Designing a Minibinder Against a DUF4893 Domain-Containing Protein

A tyrosine projects from a helix of the target, a DUF4893 domain-containing protein from an Alphaproteobacteria bacterium, into a site lined with both hydrophobic and charged side chains. The starting minibinder, 89 residues long, lays its first and third helices across this surface. All structures and binding effects described here are computed, and only experiment could confirm them.

Target sequence: MRGLLLLFLLFLTPFDAAARPANHDVEDLGAVAGAVLACGAYKPLYQFEEILSRYFANTSANDVEEETLMRRYASSKASTFRVMRRRGDNCGSTVSEFSRSKFFSFELYSDGSLRDPNGKFFYPRGRNGLAKDARKIYPAPRGR

Starting binder sequence: MKKLSKYEKYKKLSKLLSKLAKDISALVEDLDKKKETPKEARERMEKIEEKYIKKVKENGDGDEEYKRRFLKMIKFMEQDLDVVLEGLE

Backbone model:
């Protein structure tokens, strides 16, 4: 429709660099993950990364963008890990704050879809809705 | 309903991912506590990767999308090992 796409005009300028609002979010996520890694809290870290890997996949336009997000995350994680290992420890508060990350409040569905805490869905590329037989797999159903 | 729903396939592979995460967590913890050398940790990681890639390929569902996601999780965990190993230098 309209949005056609006059958008190509915006690629000419530094405004392209601002086109990824998630750029700052990715480095922040990496920094938090690096601190958690330095504290040895591997189980919550890997649960977080399961959600995050789906988030990167579902919010990227293509494999190149997805890989770029993953590299930036990893770089920030490594940088923060090195700093935190050198400075020592307030790991109790670090892990506690990490456990409150909004990503633990996401829902993950069996078709690869995510739903954020505000109810917004992020579908796998090429999808416009939940698959008919999709079921929530995270958070795990309590006695279900 | 199909024989094995996509939900049931994902539950089986999700359980496998949980086991992978436990194995990697144990490896990284052992390395951090110096119960293994960096070289031994790298070799153990390779064995863990072989084990779980084989199990994912042997899954009868053949769901390429979930296999791709599983490999991405292995990549994240390998990055964690790399970061820990660099911190020991």

Each design makes one or more substitutions in the reference, the best binder so far, and is compared with it. The starting binder is the initial reference.

1. Engagement of the target by the Y7F/M77I variant is predicted to wane. In the reference, Y7 of helix 1 rests on target R135 and I137, and M77 of helix 3 on target Y46. The variant loses a hydroxyl at one position and gains a stiffer, branched side chain at the other. It cannot be placed confidently on the target, and the two effects cannot be separated.

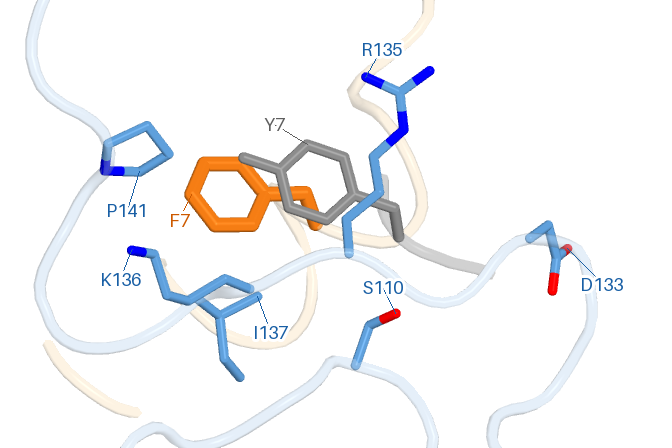
Y7F near target R135 and I137, with the old side chain in gray, the new one in orange and target residues in blue. Here and below, any dashes link polar atoms that lie close in one sampled model; a bond that most other predictions lack is treated as absent in the text.

2. Carrying K2R/R69F, the binder is expected to attach about as firmly as before. Loop position 2 makes no lasting contact in either form. In helix 3, F69 replaces a positive charge beside target R54 with a ring lying against target E50 and R54. Meanwhile, binder Y10 leaves target S110 and binder D80 loses its hydrogen bond to target Y46, which may offset any benefit. The reference is unchanged.

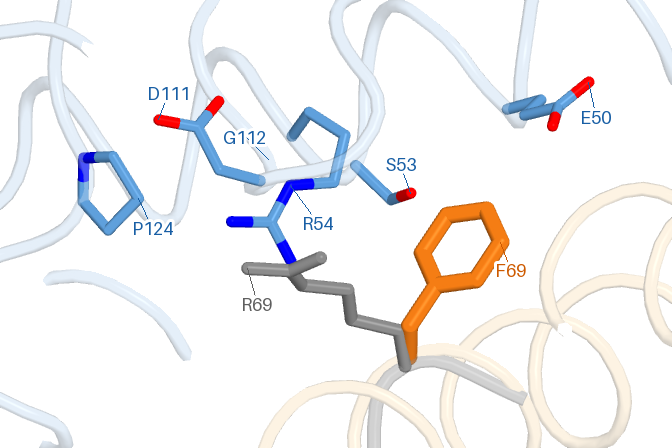
R69F beside target E50, S53 and R54.

3. For K6A/D80E, the model expects binding to fall. K6 of helix 1 only grazes target D133, whereas D80 of helix 3 touches target L37, hydrogen-bonds to target Y46 and forms a salt bridge with target K77. The longer glutamate may misplace the carboxylate, but the variant has no reliable pose and K6A could contribute.

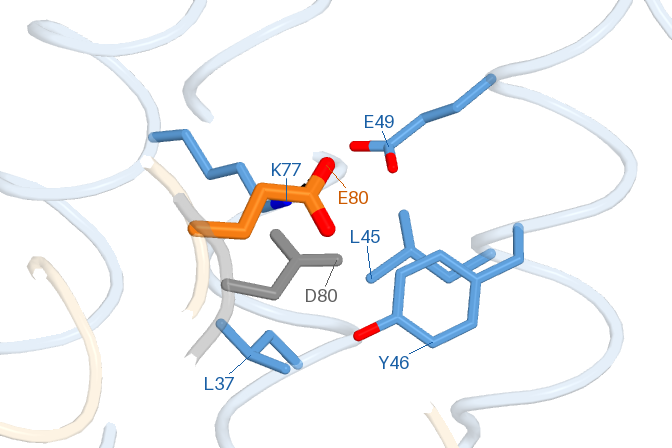
D80E among target L37, Y46, E49 and K77.

4. When introduced into this binder, E29Q/K75E has little predicted effect on binding. Position 29 in helix 1 brushes target Y42 either way. In helix 3, K75E turns a salt bridge with target E67 into a like-charge pairing while still leaning on target M70. That bridge appears dispensable, and the reference stands.

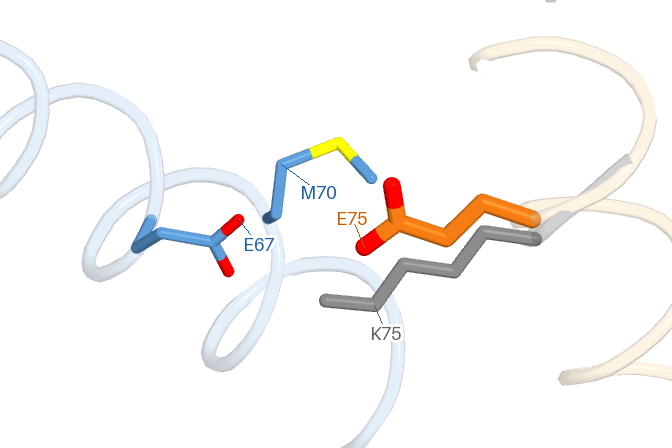
K75E next to target E67 and M70.

5. Against the reference, the F76T/D80W variant loses heavily on predicted affinity. F76 of helix 3 covers target E49, S53, M70 and Y73, and threonine offers much less nonpolar surface. Tryptophan at 80 adds bulk and cannot form the salt bridge to target K77. Either could be responsible, and no dependable pose emerges.

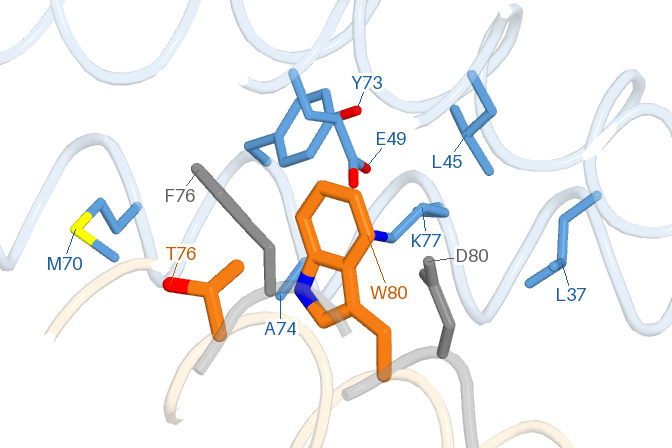
F76T and D80W near target L37, M70, Y73 and K77, with the variant laid onto the earlier design's pose.

6. Engagement by the Q79K/E86L variant weakens in the prediction, and its placement is uncertain. In helix 3, Q79 scarcely reaches target A74, while E86 pairs with target R82. Leucine cannot keep that salt bridge, and the new lysine may be unwelcome near target K77. Both explanations remain tentative.

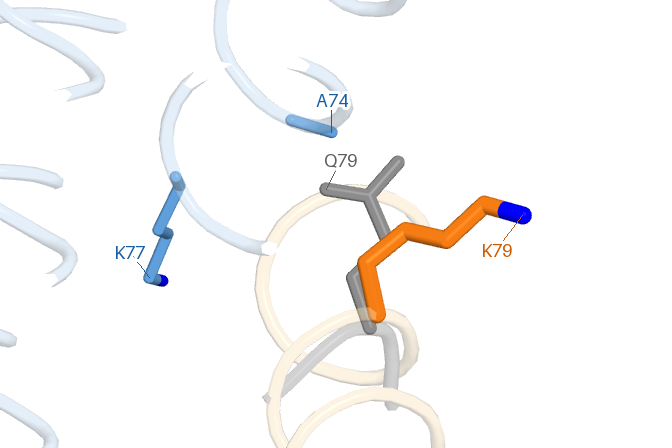
Q79K near target A74 and K77.

7. Carrying Y10F, the binder is predicted to attach less firmly. Y10 of helix 1 lies against target S110, and the variant has no well-defined pose. Since only a hydroxyl is removed, that group appears useful beside this polar loop, although the reference shows no hydrogen bond to explain it.

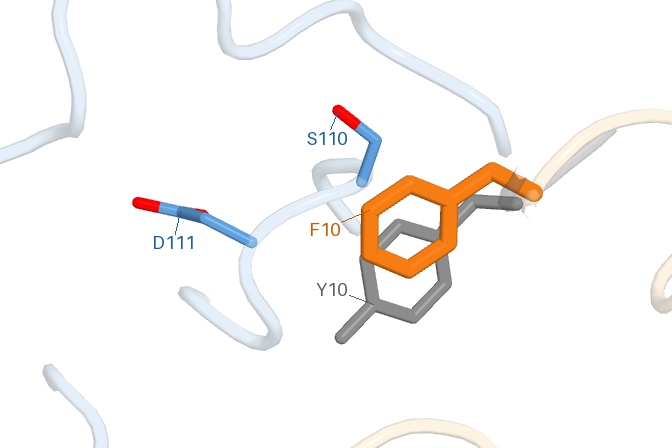
Y10F beside target S110 and D111.

8. For K6E/Y7F, the model expects binding to hold roughly steady. E6 sits near the like charge of target D133, and F7 keeps target I137 but releases R135. Binder Y66 gains a hydrogen bond to the backbone of target S110, while binder D80 loses its bond to target Y46. Phenylalanine can thus be tolerated at 7, which casts suspicion on M77I in design 1. Neither substitution is kept.

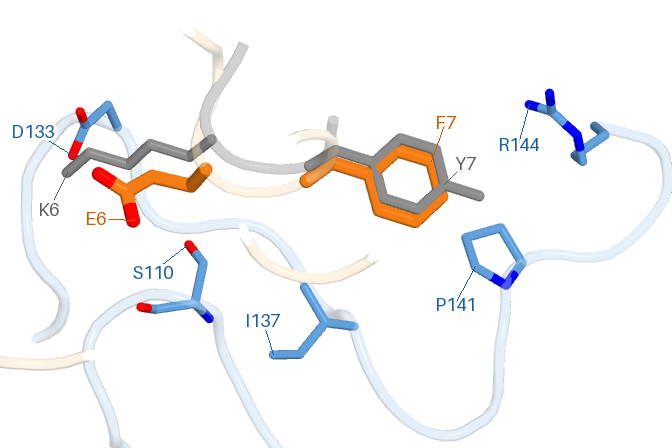
K6E and Y7F near target D133 and I137, with the old binder laid onto the new pose.

9. When introduced into this binder, S25A/E29S improves predicted binding. Both positions in helix 1 face target Y42: A25 rests on it as serine did, and S29 remains at its fringe. Binder V83 loses contact with target L37. These contacts do not explain the gain, though alanine favors helices and may suit an aromatic neighbor. This design becomes the reference.

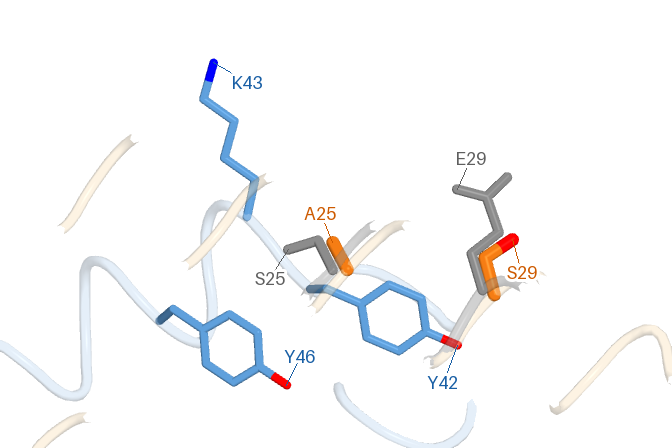
S25A and E29S facing target Y42, K43 and Y46.

10. Against the new reference, the E65K variant loses on computed affinity. E65 of helix 3 forms a salt bridge with target R54, whereas K65 only skims target D111. The binder shifts, and its D80 no longer hydrogen-bonds to target Y46. Reversing the charge probably turns attraction to the arginine into repulsion.

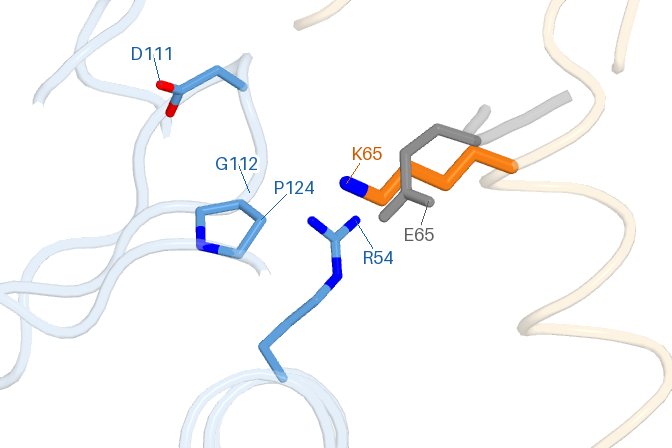
E65K near target R54 and D111.

11. Engagement by the R69P/F76Y variant is predicted to decline. P69 makes only glancing contact with target S53, R54 and A57, and proline tends to distort a helix. Y76 retains target M70 and reaches A74, but gives up target E49, S53 and Y73. A disturbed helix, a poorly accommodated hydroxyl or both could account for the result.

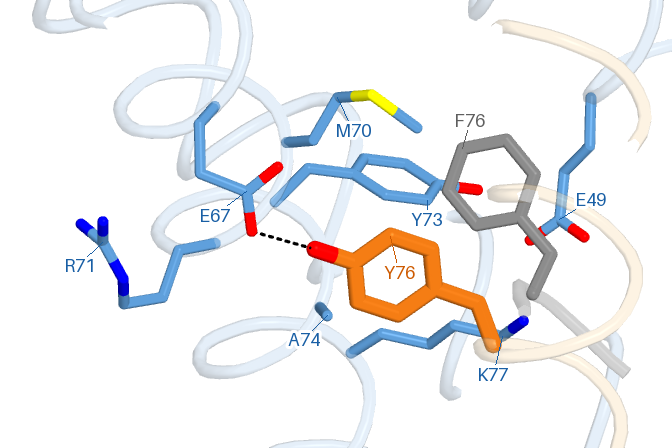
F76Y among target E49, M70, Y73 and A74.

12. Carrying I24F/R69F, the binder is expected to attach more firmly. F24 of helix 1 meets target Y46 as isoleucine did, but with a broader, aromatic surface. F69 settles on target S53 and removes the positive charge beside target R54. R69F brought no net gain in design 2, so I24F or the altered background may matter. Both substitutions enter the reference.

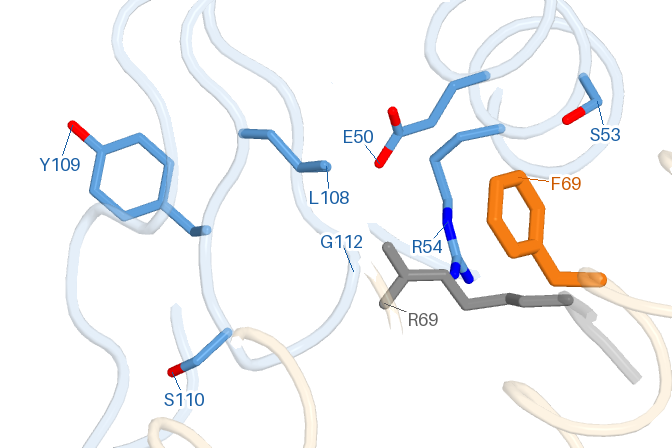
R69F near target E50, S53 and R54.

13. For Y7H/V28E, the model expects binding to fall sharply. Y7 spans target S110, R135 and I137, but H7 retains only R135. E28 in helix 1 stays against target Y42 and hydrogen-bonds to target Y46, while binder M73 loses Y46. New contacts from binder K72 to target E66 and the binder G87 backbone to target R85 do not compensate. Reduced loop coverage and a charge pressed against aromatic rings are both plausible causes.

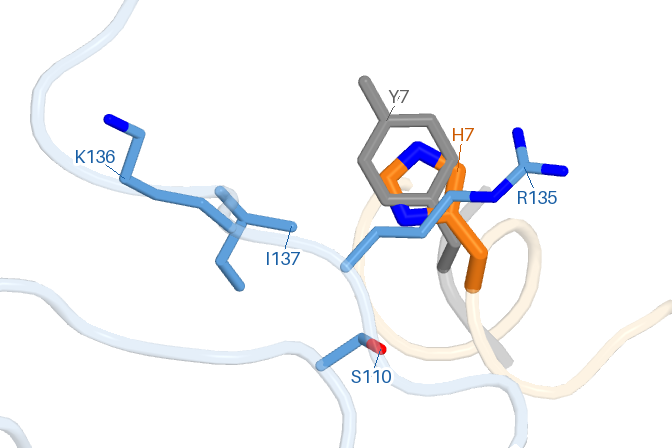
Y7H beside target S110, R135 and I137.

14. When introduced into this binder, F69K severely impairs predicted binding. The ring on target S53 gives way to a lysine lying against target R54. This lone substitution shows that position 69 matters in the current background, probably through both lost packing and renewed repulsion between positive charges.

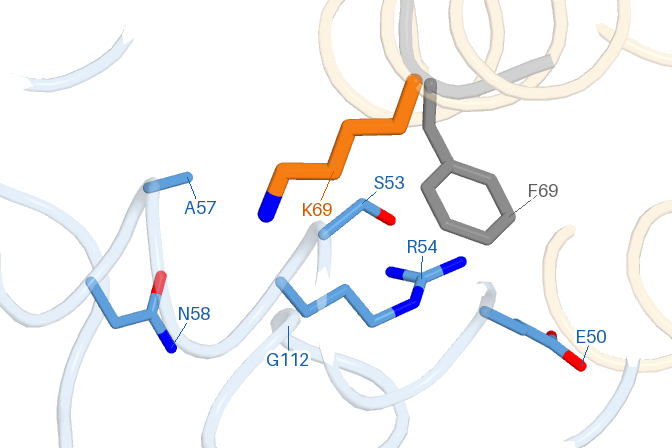
F69K near target S53 and R54.

15. Against the reference, the Q79Y/D80F variant loses on modelled affinity. Y79 hydrogen-bonds to target E67 and lies along target M70 and R71. F80 contacts target L37, K77, A78 and F81, but forfeits the polar links to target Y46 and K77. The binder shifts and, despite fresh contacts in helix 1, its Y7, F24 and V28 leave target R135, Y46 and Y42, respectively. The new packing seems not to repay what it displaces.

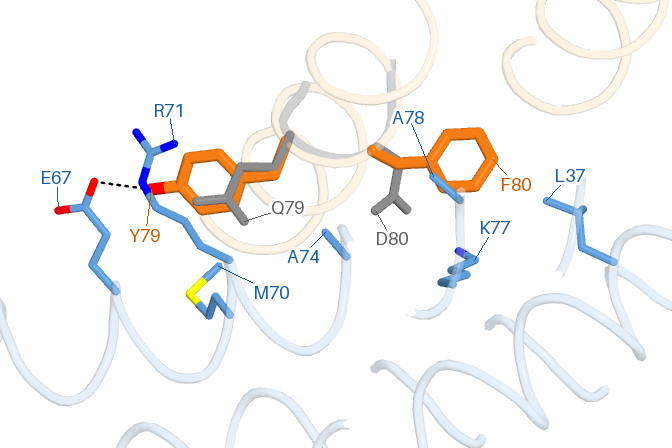
Q79Y and D80F near target L37, E67, M70 and K77, with the old binder laid onto the new pose.

16. Engagement by the V28L variant is predicted to intensify. Leucine rests on target Y42 as valine did, and a salt bridge between binder R68 and target D63 disappears. No new partner explains the gain, but leucine's longer reach and greater helix propensity may give a better fit. L28 is carried forward.

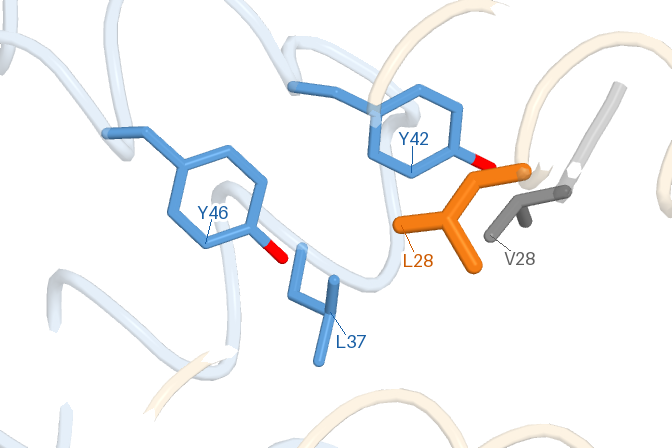
V28L among target L37, Y42 and Y46.

17. Carrying D32R/F76I, the binder is predicted to attach more firmly. In the reference, D32 of helix 1 hardly reaches target Y42, whereas the longer R32 hydrogen-bonds to the backbone of target A38 and lies against G40. I76 keeps target M70 but releases E49 and Y73. Binder S29 closes onto target Y42, and binder K72 leaves target M70. The backbone bond is an appealing explanation, but neither substitution is tested alone. Both are kept.

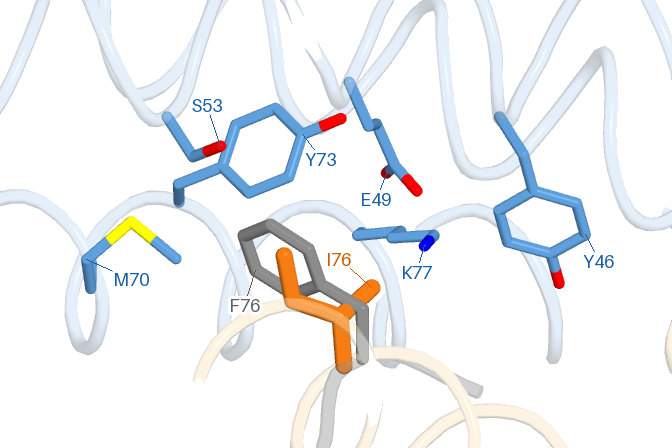
F76I near target E49, M70 and Y73.

Design 17 is the best overall and is predicted to bind far better than the starting binder, with a confidently modelled interface. It carries I24F/S25A/V28L/E29S/D32R/R69F/F76I.

Final binder sequence: MKKLSKYEKYKKLSKLLSKLAKDFAALLSDLRKKKETPKEARERMEKIEEKYIKKVKENGDGDEEYKRFFLKMIKIMEQDLDVVLEGLE

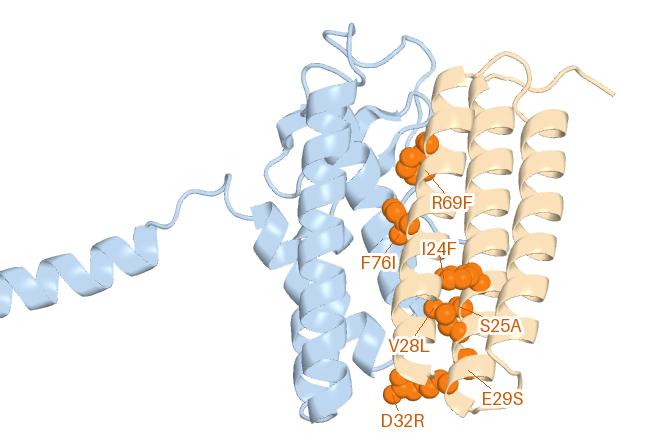
The final complex, with the target in pale blue, the binder in pale orange and side chains that differ from the start as orange spheres.

The predictions favor nonpolar cover for target Y42 and Y46, supplied by binder F24, L28 and M77, with small residues at 25 and 29 and an arginine at 32 reaching the target backbone. They also favor phenylalanine at binder position 69, against target E50, S53 and R54, and a hydrophobic residue at 76 on target M70, where isoleucine suffices.

At the target's S110 and I137 loops, the preferred binder has a large aromatic residue at 7 and tyrosine at 10, which hydrogen-bonds to target R54 in the final model. Binder D80 pairs with target Y46 and K77, and every design replacing it fares worse, though always with a second substitution. Beyond it, binder V83 and V84 cover target F81, and binder E86 pairs with target R82.

The clearest things to avoid are lysine at binder positions 65 and 69, near target R54, and loss of the Y10 hydroxyl. On evidence from paired substitutions only, the predictions also disfavor a charge at 28, proline at 69, threonine or tyrosine at 76 and bulky rings at 80.